# Redesigning a minibinder for a bacterial radical SAM domain-containing protein

The target, from a bacterial radical SAM domain-containing protein, has this sequence: MNSWQQRERALTILSKETGYTRKPHGSRLRVALAFPNTYWVGMSNLGFQTVYRLFNARDDIVCERVFLPPKQELAELLRTKTTLLTLESQTPVGDFDVFAFSVSFEWDYVNVLTMLRLAGIPRYASERGAQT

The starting 63-residue minibinder has this sequence: DEEELARYVSAFELIALRLEKDLAKEVARTPFSEEPLTLEEFEEKAKNQVDRIIRIILAARKQ

Structure prediction before any mutation:
């Protein structure tokens, strides 16, 4: 699987939504907001939708959504090391300033690690941060 | 169902990672809350979390 397949899925999803926020990145702070589960689970979550709206309510912020790929795509992305893209602009998550996770289920924390791997971010520091 | 949604919302946690090339640095995390929240309390908490994340990131970008 490659980035074309992700882009095609993203465009199909966006074409069926009644509205989403897409803003030019420009000089805005870029937030990739993840729900560490599928699109359908994440979009049924009030917390995730609230945070998406709140980030985008600011003119100096652009917030784009990213979800855990379906299981078959997930395995192929990991095998081929194909980077994870955001929904709105199909931009690599690693190109963003902030990668934020809205977590509502304890078992989804494993998926946070998987999504970091998919984004091509090999190093994680809560820097001093194990203490911060 | 709203009752189910309110219960669902009360388990919410937001984790923010600042990205620097090949490194993700955790800059903010909310604790789990077992206490039920009204929709109004949840939205206020979410606003505070979002505002805090933005302040931290913008402060870190200053030279």
């Amino acid at each position: 699987m490659n980035s074309w397949q992700q882009r095609e899925r993203a465009l199909t999803i966006l074409s069926k939504e009644t509205g989403y926020t897409r803003k030019p990145h420009g000089s805005r702070l870029r937030v990739a907001l993840a729900f560490p589960n599928t699109y359908w689970v994440g979009m049924s979550n009030l917390g995730f939708q609230t945070v998406y709206r709140l980030f985008n309510a600011r003119d100096d912020i652009v917030c784009e959504r990213v979800f855990l790929p379906p299981k078959q795509e997930l395995a192929e992305l990991l095998r081929t090391k194909t980077t994870l893209l955001t929904l709105e602009s199909q931009t690599p998550v690693g190109d963003f300033d902030v990668f934020a996770f809205s977590v509502s289920f304890e078992w989804d924390y494993v998926n946070v690690l998987t999504m970091l791997r998919l984004a091509g971010i090999p190093r994680y520091a809560s820097e001093r941060g194990a203490q911060t | 169902d709203e009752e189910e949604l309110a219960r669902y919302v009360s388990a919410f946690e937001l984790i923010a990672l600042r990205l620097e090339k090949d490194l993700a640095k955790e800059v903010a995390r909310t604790p789990f809350s077992e206490e039920p929240l009204t929709l109004e309390e949840f939205e206020e908490k979410a606003k505070n979390q979002v505002d805090r994340i933005i302040r931290i990131i913008l402060a870190a970008r200053k030279q």

The site centres on a target strand running from Val98 to Val103. The binder's first strand pairs with it through backbone hydrogen bonds, while its second strand lies along target Arg123 to Ala125. The binder's second helix covers the target's helical face from Leu46 to Phe55 and reaches target Leu29.

All structures and effects on binding described here come from computer prediction, not laboratory tests. Each round alters the current lead, initially the starting design. Changed residues are always the binder's, and their contact partners are the target's.

## Round 1: L17V, F42G, D51Y and R61I

Is this set an upgrade over the current lead? No, it is a large predicted downgrade, with no reliable binding pose. Leu17 normally packs against target Phe99, Phe101, Leu116 and Tyr124, and Phe42 against Gly47 and Thr50. Shrinking both plausibly removes hydrophobic support, though the changes at helix positions 51 and 61 may contribute.

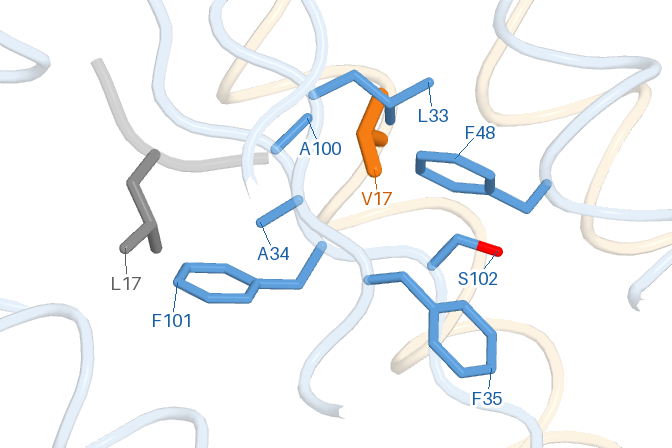
L17V overlaid on the earlier pose near target Phe35, Ala100 and Phe101, with the old side chain gray, the new one orange and target residues blue. The close-ups each come from a single predicted structure, whose polar contacts are dashed; the text counts only contacts that most of the models share.

## Round 2: F12N, A24G and R61Y

Are these changes likely to make the binder stickier? No, it is predicted to be far less sticky, and its placement becomes uncertain. Polar asparagine replaces a loop ring that rests on target Gly47, Val51 and Ser102. Glycine may also loosen the second strand, where Ala24 bonds to the target backbone.

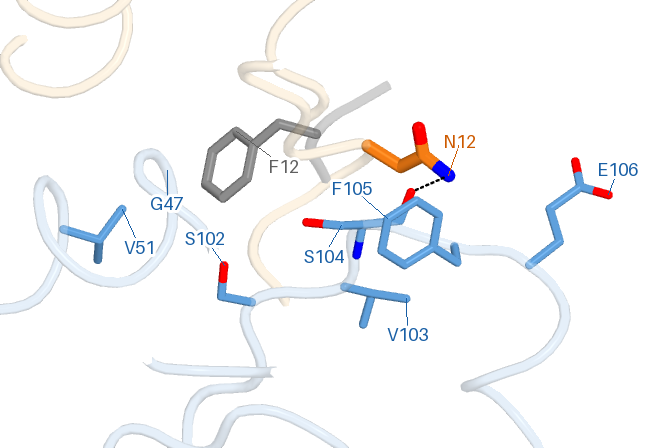
F12N with target Gly47, Val51 and Ser102.

## Round 3: L17T, D22E, K25Q and R61A

How should this variant rank against the current lead? Far below it in predicted binding, without a dependable pose. Threonine brings a hydroxyl to Leu17's greasy patch, and alanine probably cannot reach target Leu29 as Arg61 does. Glu22 keeps the charge that pairs with target Arg123, but its fit is unknown.

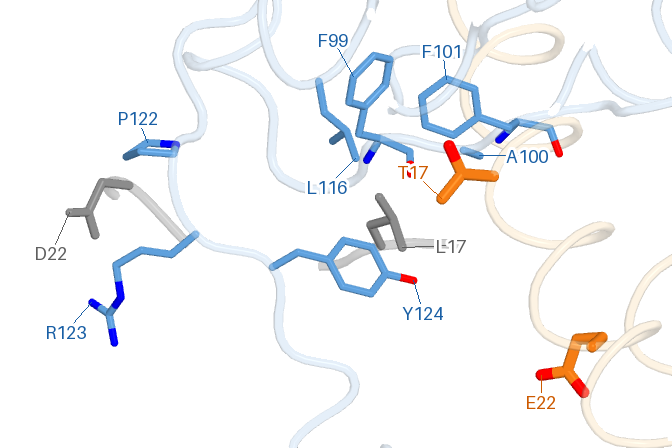
L17T and D22E overlaid on the earlier pose near target Phe99, Phe101 and Arg123.

## Round 4: E13W, I15Y and I54W

Would these changes leave the binder binding any differently? Yes, much more weakly by prediction, with no trustworthy pose. Glu13 and Ile15 both contact target Tyr109, while Ile54 sits against Phe55, Arg58 and Ile61. Large aromatic rings may crowd these sites.

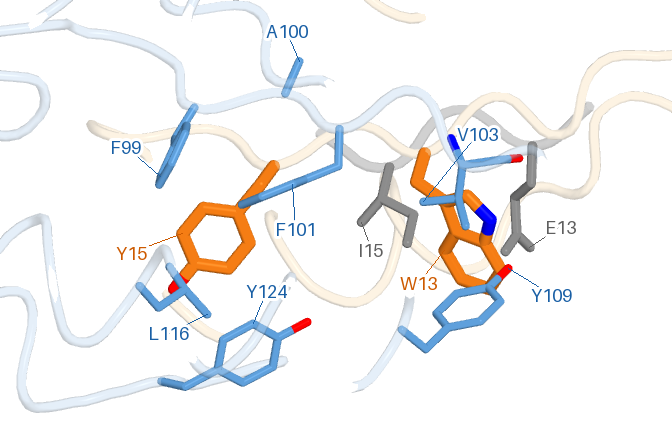
I15Y and E13W overlaid on the earlier pose near target Phe101, Val103 and Tyr109.

## Round 5: I15R, L17I, E43I and A46M

Does this set strengthen binding? No, predicted binding gets much weaker, and no convincing complex forms. Ile43 cannot make Glu43's salt bridge with target Arg53, and Arg15 puts a charge where isoleucine packs on Tyr109. Either could be costly, as could the altered branching at position 17.

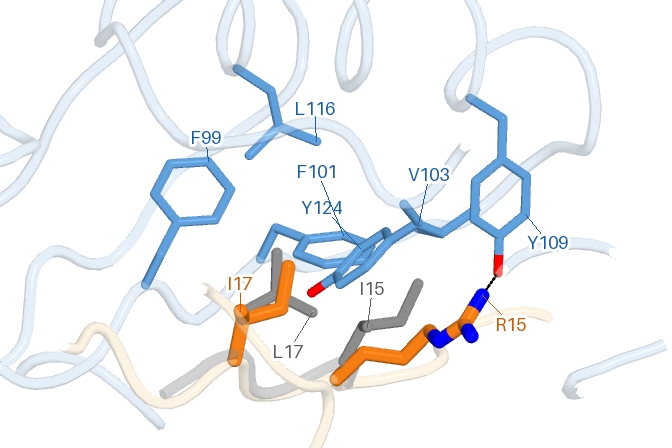
L17I and I15R with target Phe99, Phe101 and Tyr109.

## Round 6: V9P, E13A, L17F and A46I

Is it true that these changes would impair recognition of the target? No, predicted recognition improves greatly, and all four are carried forward.

Ala46 only grazes the target helix, whereas Ile46 packs on Thr50 and Val51, plausibly filling a gap. Phe17 keeps the backbone bond to target Phe99 and packs on Phe101 and Leu116, suitable neighbours for an aromatic ring. Ala13 retains its backbone bond to Val103 but gives up the hydrogen bond to Tyr109, and Pro9 loses contact with Leu46. Binder Ala11 gains a backbone hydrogen bond to target Ser104. No single change can claim the gain.

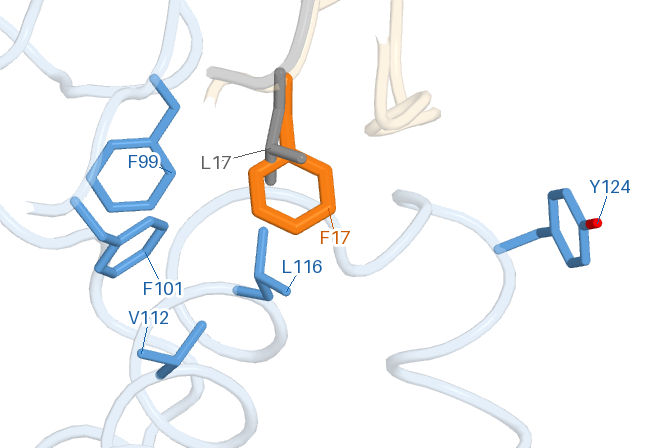
L17F with target Phe101, Val112 and Leu116.

## Round 7: F12W, F17I, L19M and D22Y

Is this combination an upgrade? No, it is a steep predicted downgrade that leaves the pose unresolved. Ile17 removes the ring beside target Phe101 and Leu116, and Trp12 may be too broad for the surface at Gly47 and Val51. Met19 and Tyr22 also alter side chains that touch the target.

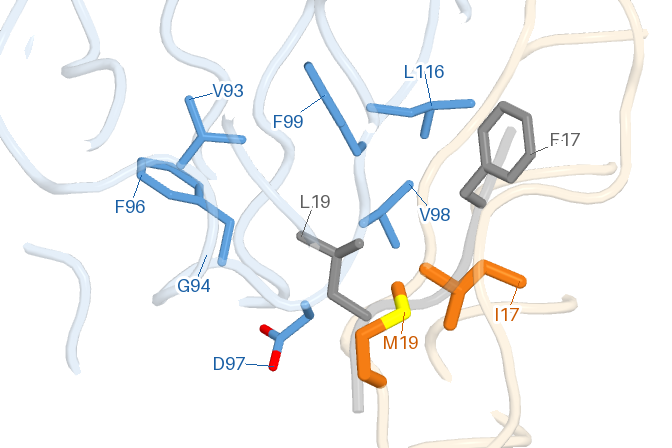
L19M and F17I overlaid on the earlier pose near target Phe96, Phe99 and Leu116.

## Round 8: F12L, L19V and D22G

Is this variant likely to be stickier? No, predicted binding is essentially unchanged, and the current lead stays. Leu12 keeps target Gly47 but loses Val51. Val19 preserves the backbone bond to Asp97, trading packing on Phe96 and Phe99 for Ile121. Gly22 only brushes Pro122, which binder Leu23 now packs against. Together, these smaller residues appear tolerable.

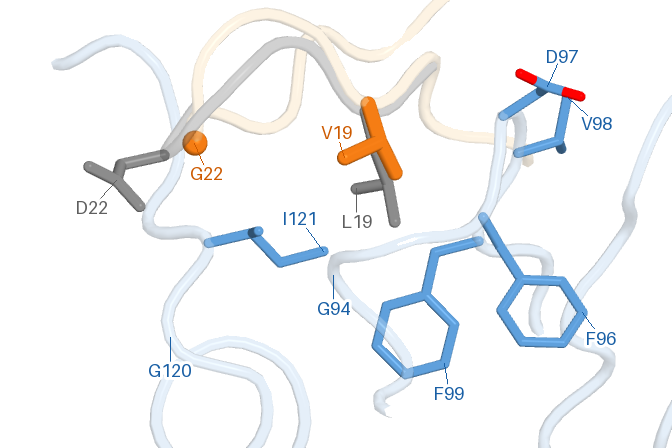
L19V and D22G with target Asp97, Val98 and Ile121.

## Round 9: F12K, L14V and A16Q

Where should this variant rank? Far below the current lead in predicted binding, with no settled pose. Binder Phe12 and Leu14 both cover target Val51. A charged lysine and a shorter valine probably cover it poorly, while Gln16 adds polar bulk beside the target strand.

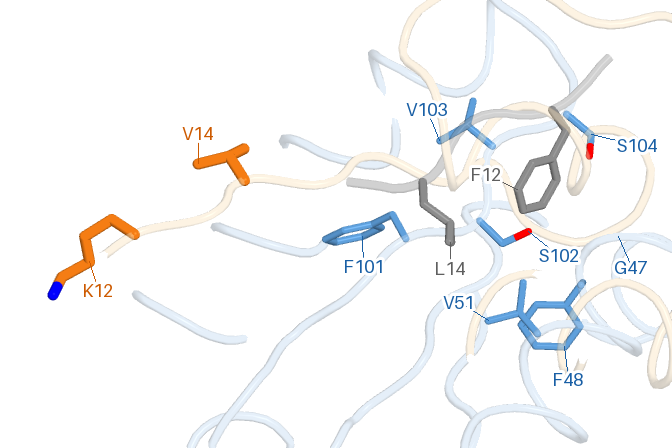
F12K and L14V overlaid on the earlier pose near target Gly47, Val51 and Ser102.

## Round 10: F17Y, I53V and I54M

Would this variant bind any differently? Yes, it is expected to bind much more weakly. Yet Tyr17 still packs on target Phe101 and Leu116, Val53 still skims Phe55, and Met54 keeps isoleucine's partners. Tyrosine's hydroxyl may suit its hydrophobic surroundings poorly, and binder Ala11 loses its bond to Ser104, but the contacts do not clearly explain so large a drop.

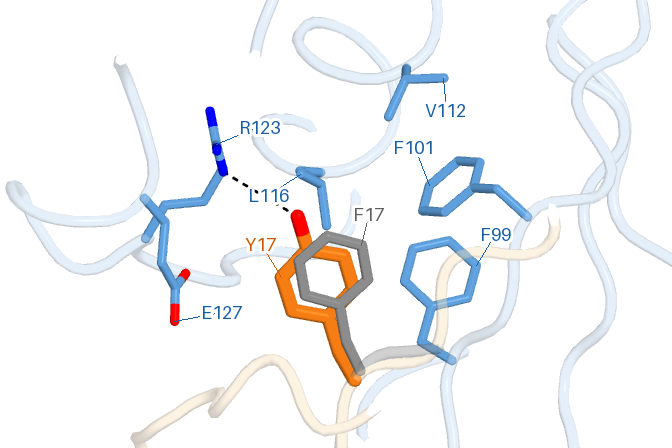
F17Y with target Phe99, Phe101 and Leu116.

## Round 11: L14Q, F32V, K47V and I57F

Do these changes strengthen binding? No, modelled binding weakens sharply, and the binder cannot be placed reliably. Loop residue Phe32 spans target Val103, Ser104, Glu106 and Tyr109, probably too much surface for valine. Gln14 brings polarity to target Val51, and Phe57 may crowd Leu29 and Val98.

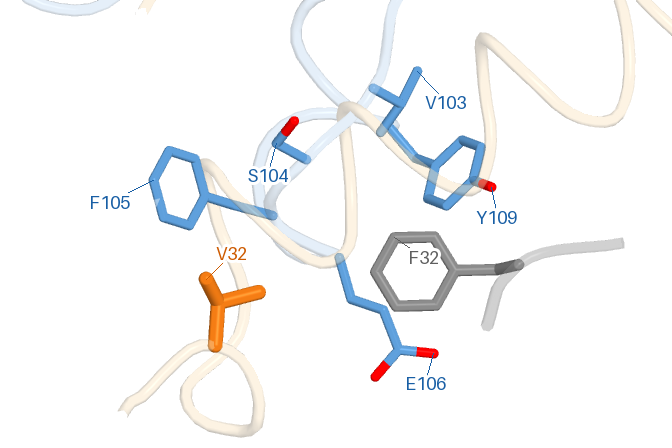
F32V overlaid on the earlier pose near target Ser104, Glu106 and Tyr109.

## Round 12: F12Y, F17H, E43R and K47Q

Is it true that this set would impair recognition? Yes, predicted recognition suffers badly, and no credible pose emerges. Both phenylalanines become more polar where they meet hydrophobic target residues, Val51 for position 12 and Phe101 and Leu116 for position 17. The helix residues replaced make little contact in the current lead, so the rings are likelier suspects.

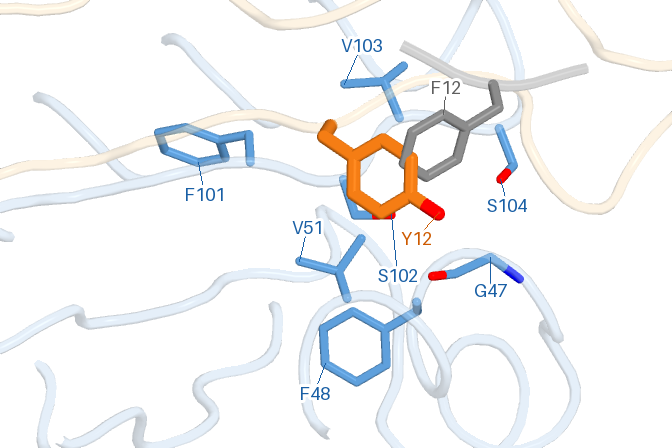
F12Y overlaid on the earlier pose near target Gly47, Val51 and Ser102.

## Round 13: F12W, I53Y and I54Q

Is this trio an upgrade? No, it is a major predicted downgrade, lacking a reliable pose. Trp12 recurs from round 7, again with other changes, so crowding at target Gly47 remains only a suspicion. Tyr53 adds bulk near target Phe55, and Gln54 replaces hydrophobic packing there with a polar amide.

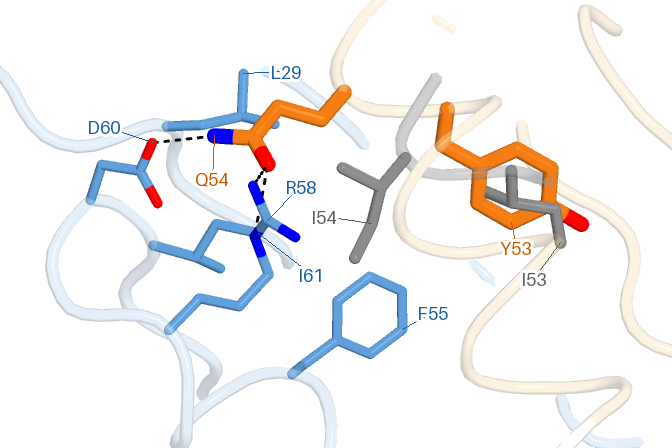
I54Q and I53Y with target Phe55, Arg58 and Ile61.

## Round 14: I15E, D22H, L39A and E43D

Is the binder likely to become stickier? No, it is predicted to be less sticky, though it keeps a pose. Glu15 holds the backbone bond to target Phe101 but loses isoleucine's packing on Tyr109, a plausible cost. His22 leaves Pro122, Ala39 loses a faint contact with Leu46, and Asp43 merely grazes Thr50.

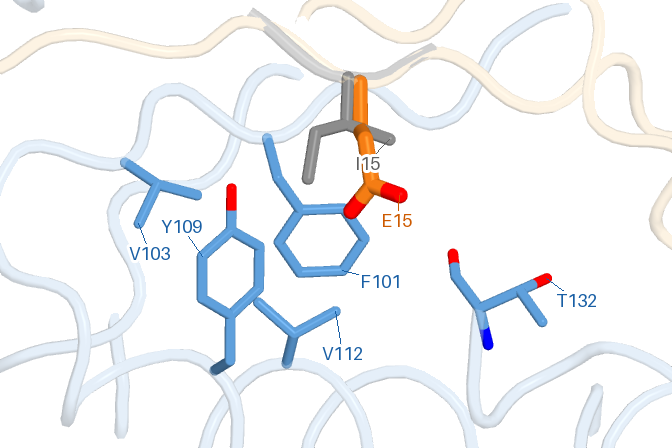
I15E with target Phe101, Val103 and Tyr109.

## Round 15: A11H, L19V, F32D and R61M

How should this variant rank? Far below the current lead in predicted binding, with its position in doubt. Asp32 replaces a broad ring with a negative charge near target Glu106, and His11 may disturb the backbone bond to Ser104. Val19 is tolerated in round 8, making it a less likely cause.

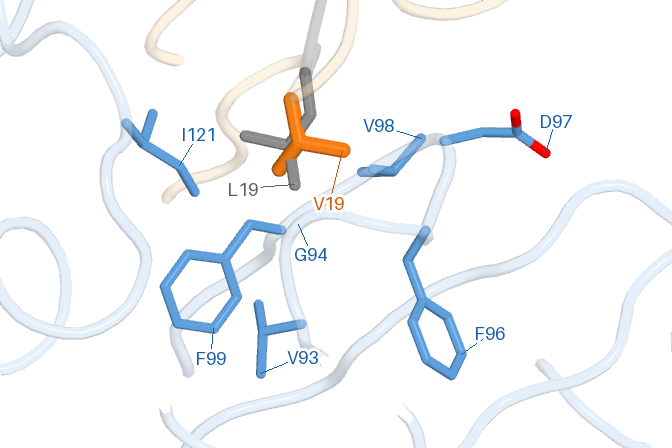
L19V with target Phe96, Asp97 and Val98.

## Round 16: R18K, D22G and R61F

Would these changes alter binding? Yes, the binder is predicted to bind more strongly, and this becomes the current lead. Arg61 packs only on target Leu29, whereas Phe61 also covers Asp97 and Val98, plausibly burying more nonpolar surface. Lys18, like arginine, hardly touches Asp97, and Gly22 loosens contact with Pro122. The new ring is thus the likeliest contributor, though it is not tested alone.

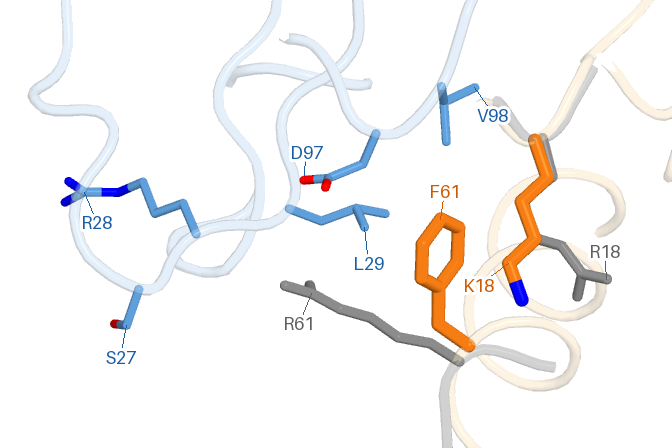
R61F and R18K with target Leu29, Asp97 and Val98.

## Round 17: L19V, K47R, I54T and L58Y

Does this set strengthen binding? Yes, predicted binding strengthens, and all four changes are kept. Leu58 makes only glancing contacts, but Tyr58 packs on target Leu29 and hydrogen-bonds to Asp60, including its backbone. Val19 exchanges packing on Phe99 for Gly94.

Other effects look less helpful. Thr54 keeps target Arg58 but loses Phe55 and Ile61, and Arg47 still packs on Leu54 while bringing a like charge close to Arg53. Tyr58's bonds may outweigh these costs.

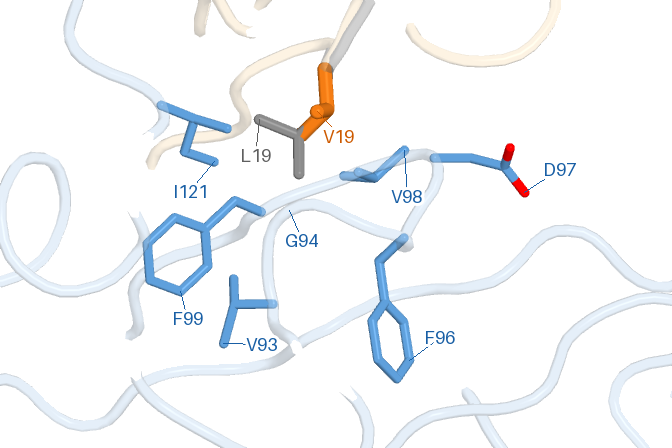
L19V with target Gly94, Asp97 and Ile121.

## Round 18: A11S, A13E, N48D and Y58F

Is it true that these changes would impair recognition? Yes, predicted recognition declines, so they are dropped. Phe58 packs on target Leu29, Asp60 and Ile61 but lacks the hydroxyl to bond with Asp60. Ser11 loses the backbone hydrogen bond to Ser104. Glu13 regains its bond to Tyr109, apparently without making up for those losses, and Asp48 has no steady contact.

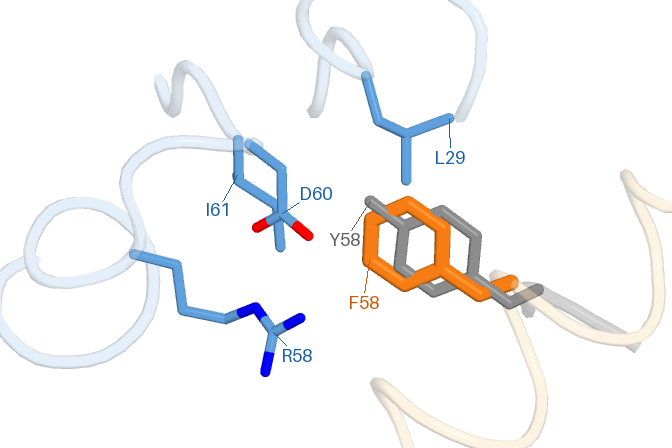
Y58F with target Leu29, Asp60 and Ile61.

## What this target wants from a binder

The best design comes from round 17, combines the changes from rounds 6, 16 and 17, and is predicted to bind far better than the start.

Its sequence is: DEEELARYPSAFALIAFKVEKGLAKEVARTPFSEEPLTLEEFEEKIRNQVDRITRIIYAAFKQ

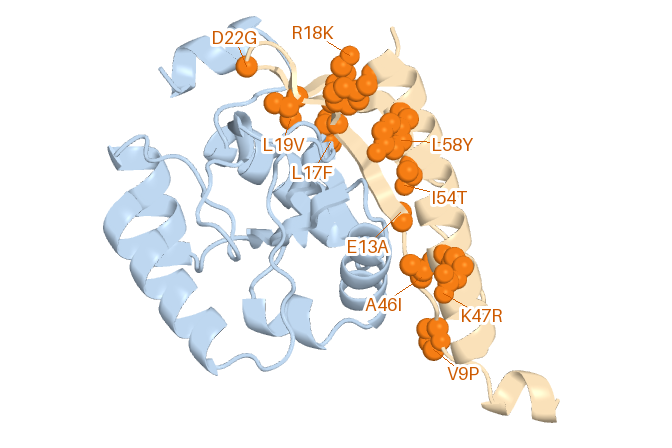
The whole final complex, with the target pale blue, the binder pale orange and side chains that differ from the start shown as orange spheres.

Because changes come in groups, individual preferences are inferences. The predictions favor backbone pairing from binder positions 13, 15, 17 and 19 to target Val103, Phe101, Phe99 and Asp97, supported by hydrophobic side chains. That means Leu14 against target Val51, Ile15 and Phe32 against Tyr109, and Phe17 against Phe101 and Leu116. Phenylalanine or leucine suits position 12, and valine or leucine suits position 19. Nearby, Ala11 keeps a backbone hydrogen bond to target Ser104.

Along the binder's helix, the predictions favor Ile46 against target Thr50 and Val51, Tyr58 with its hydroxyl bonded to Asp60, and Phe61 over Leu29 and Val98.

They disfavor polar or oversized residues at binder position 12, small, beta-branched or polar residues at 17, polarity at 14, charge at 15, and losing the ring at 32.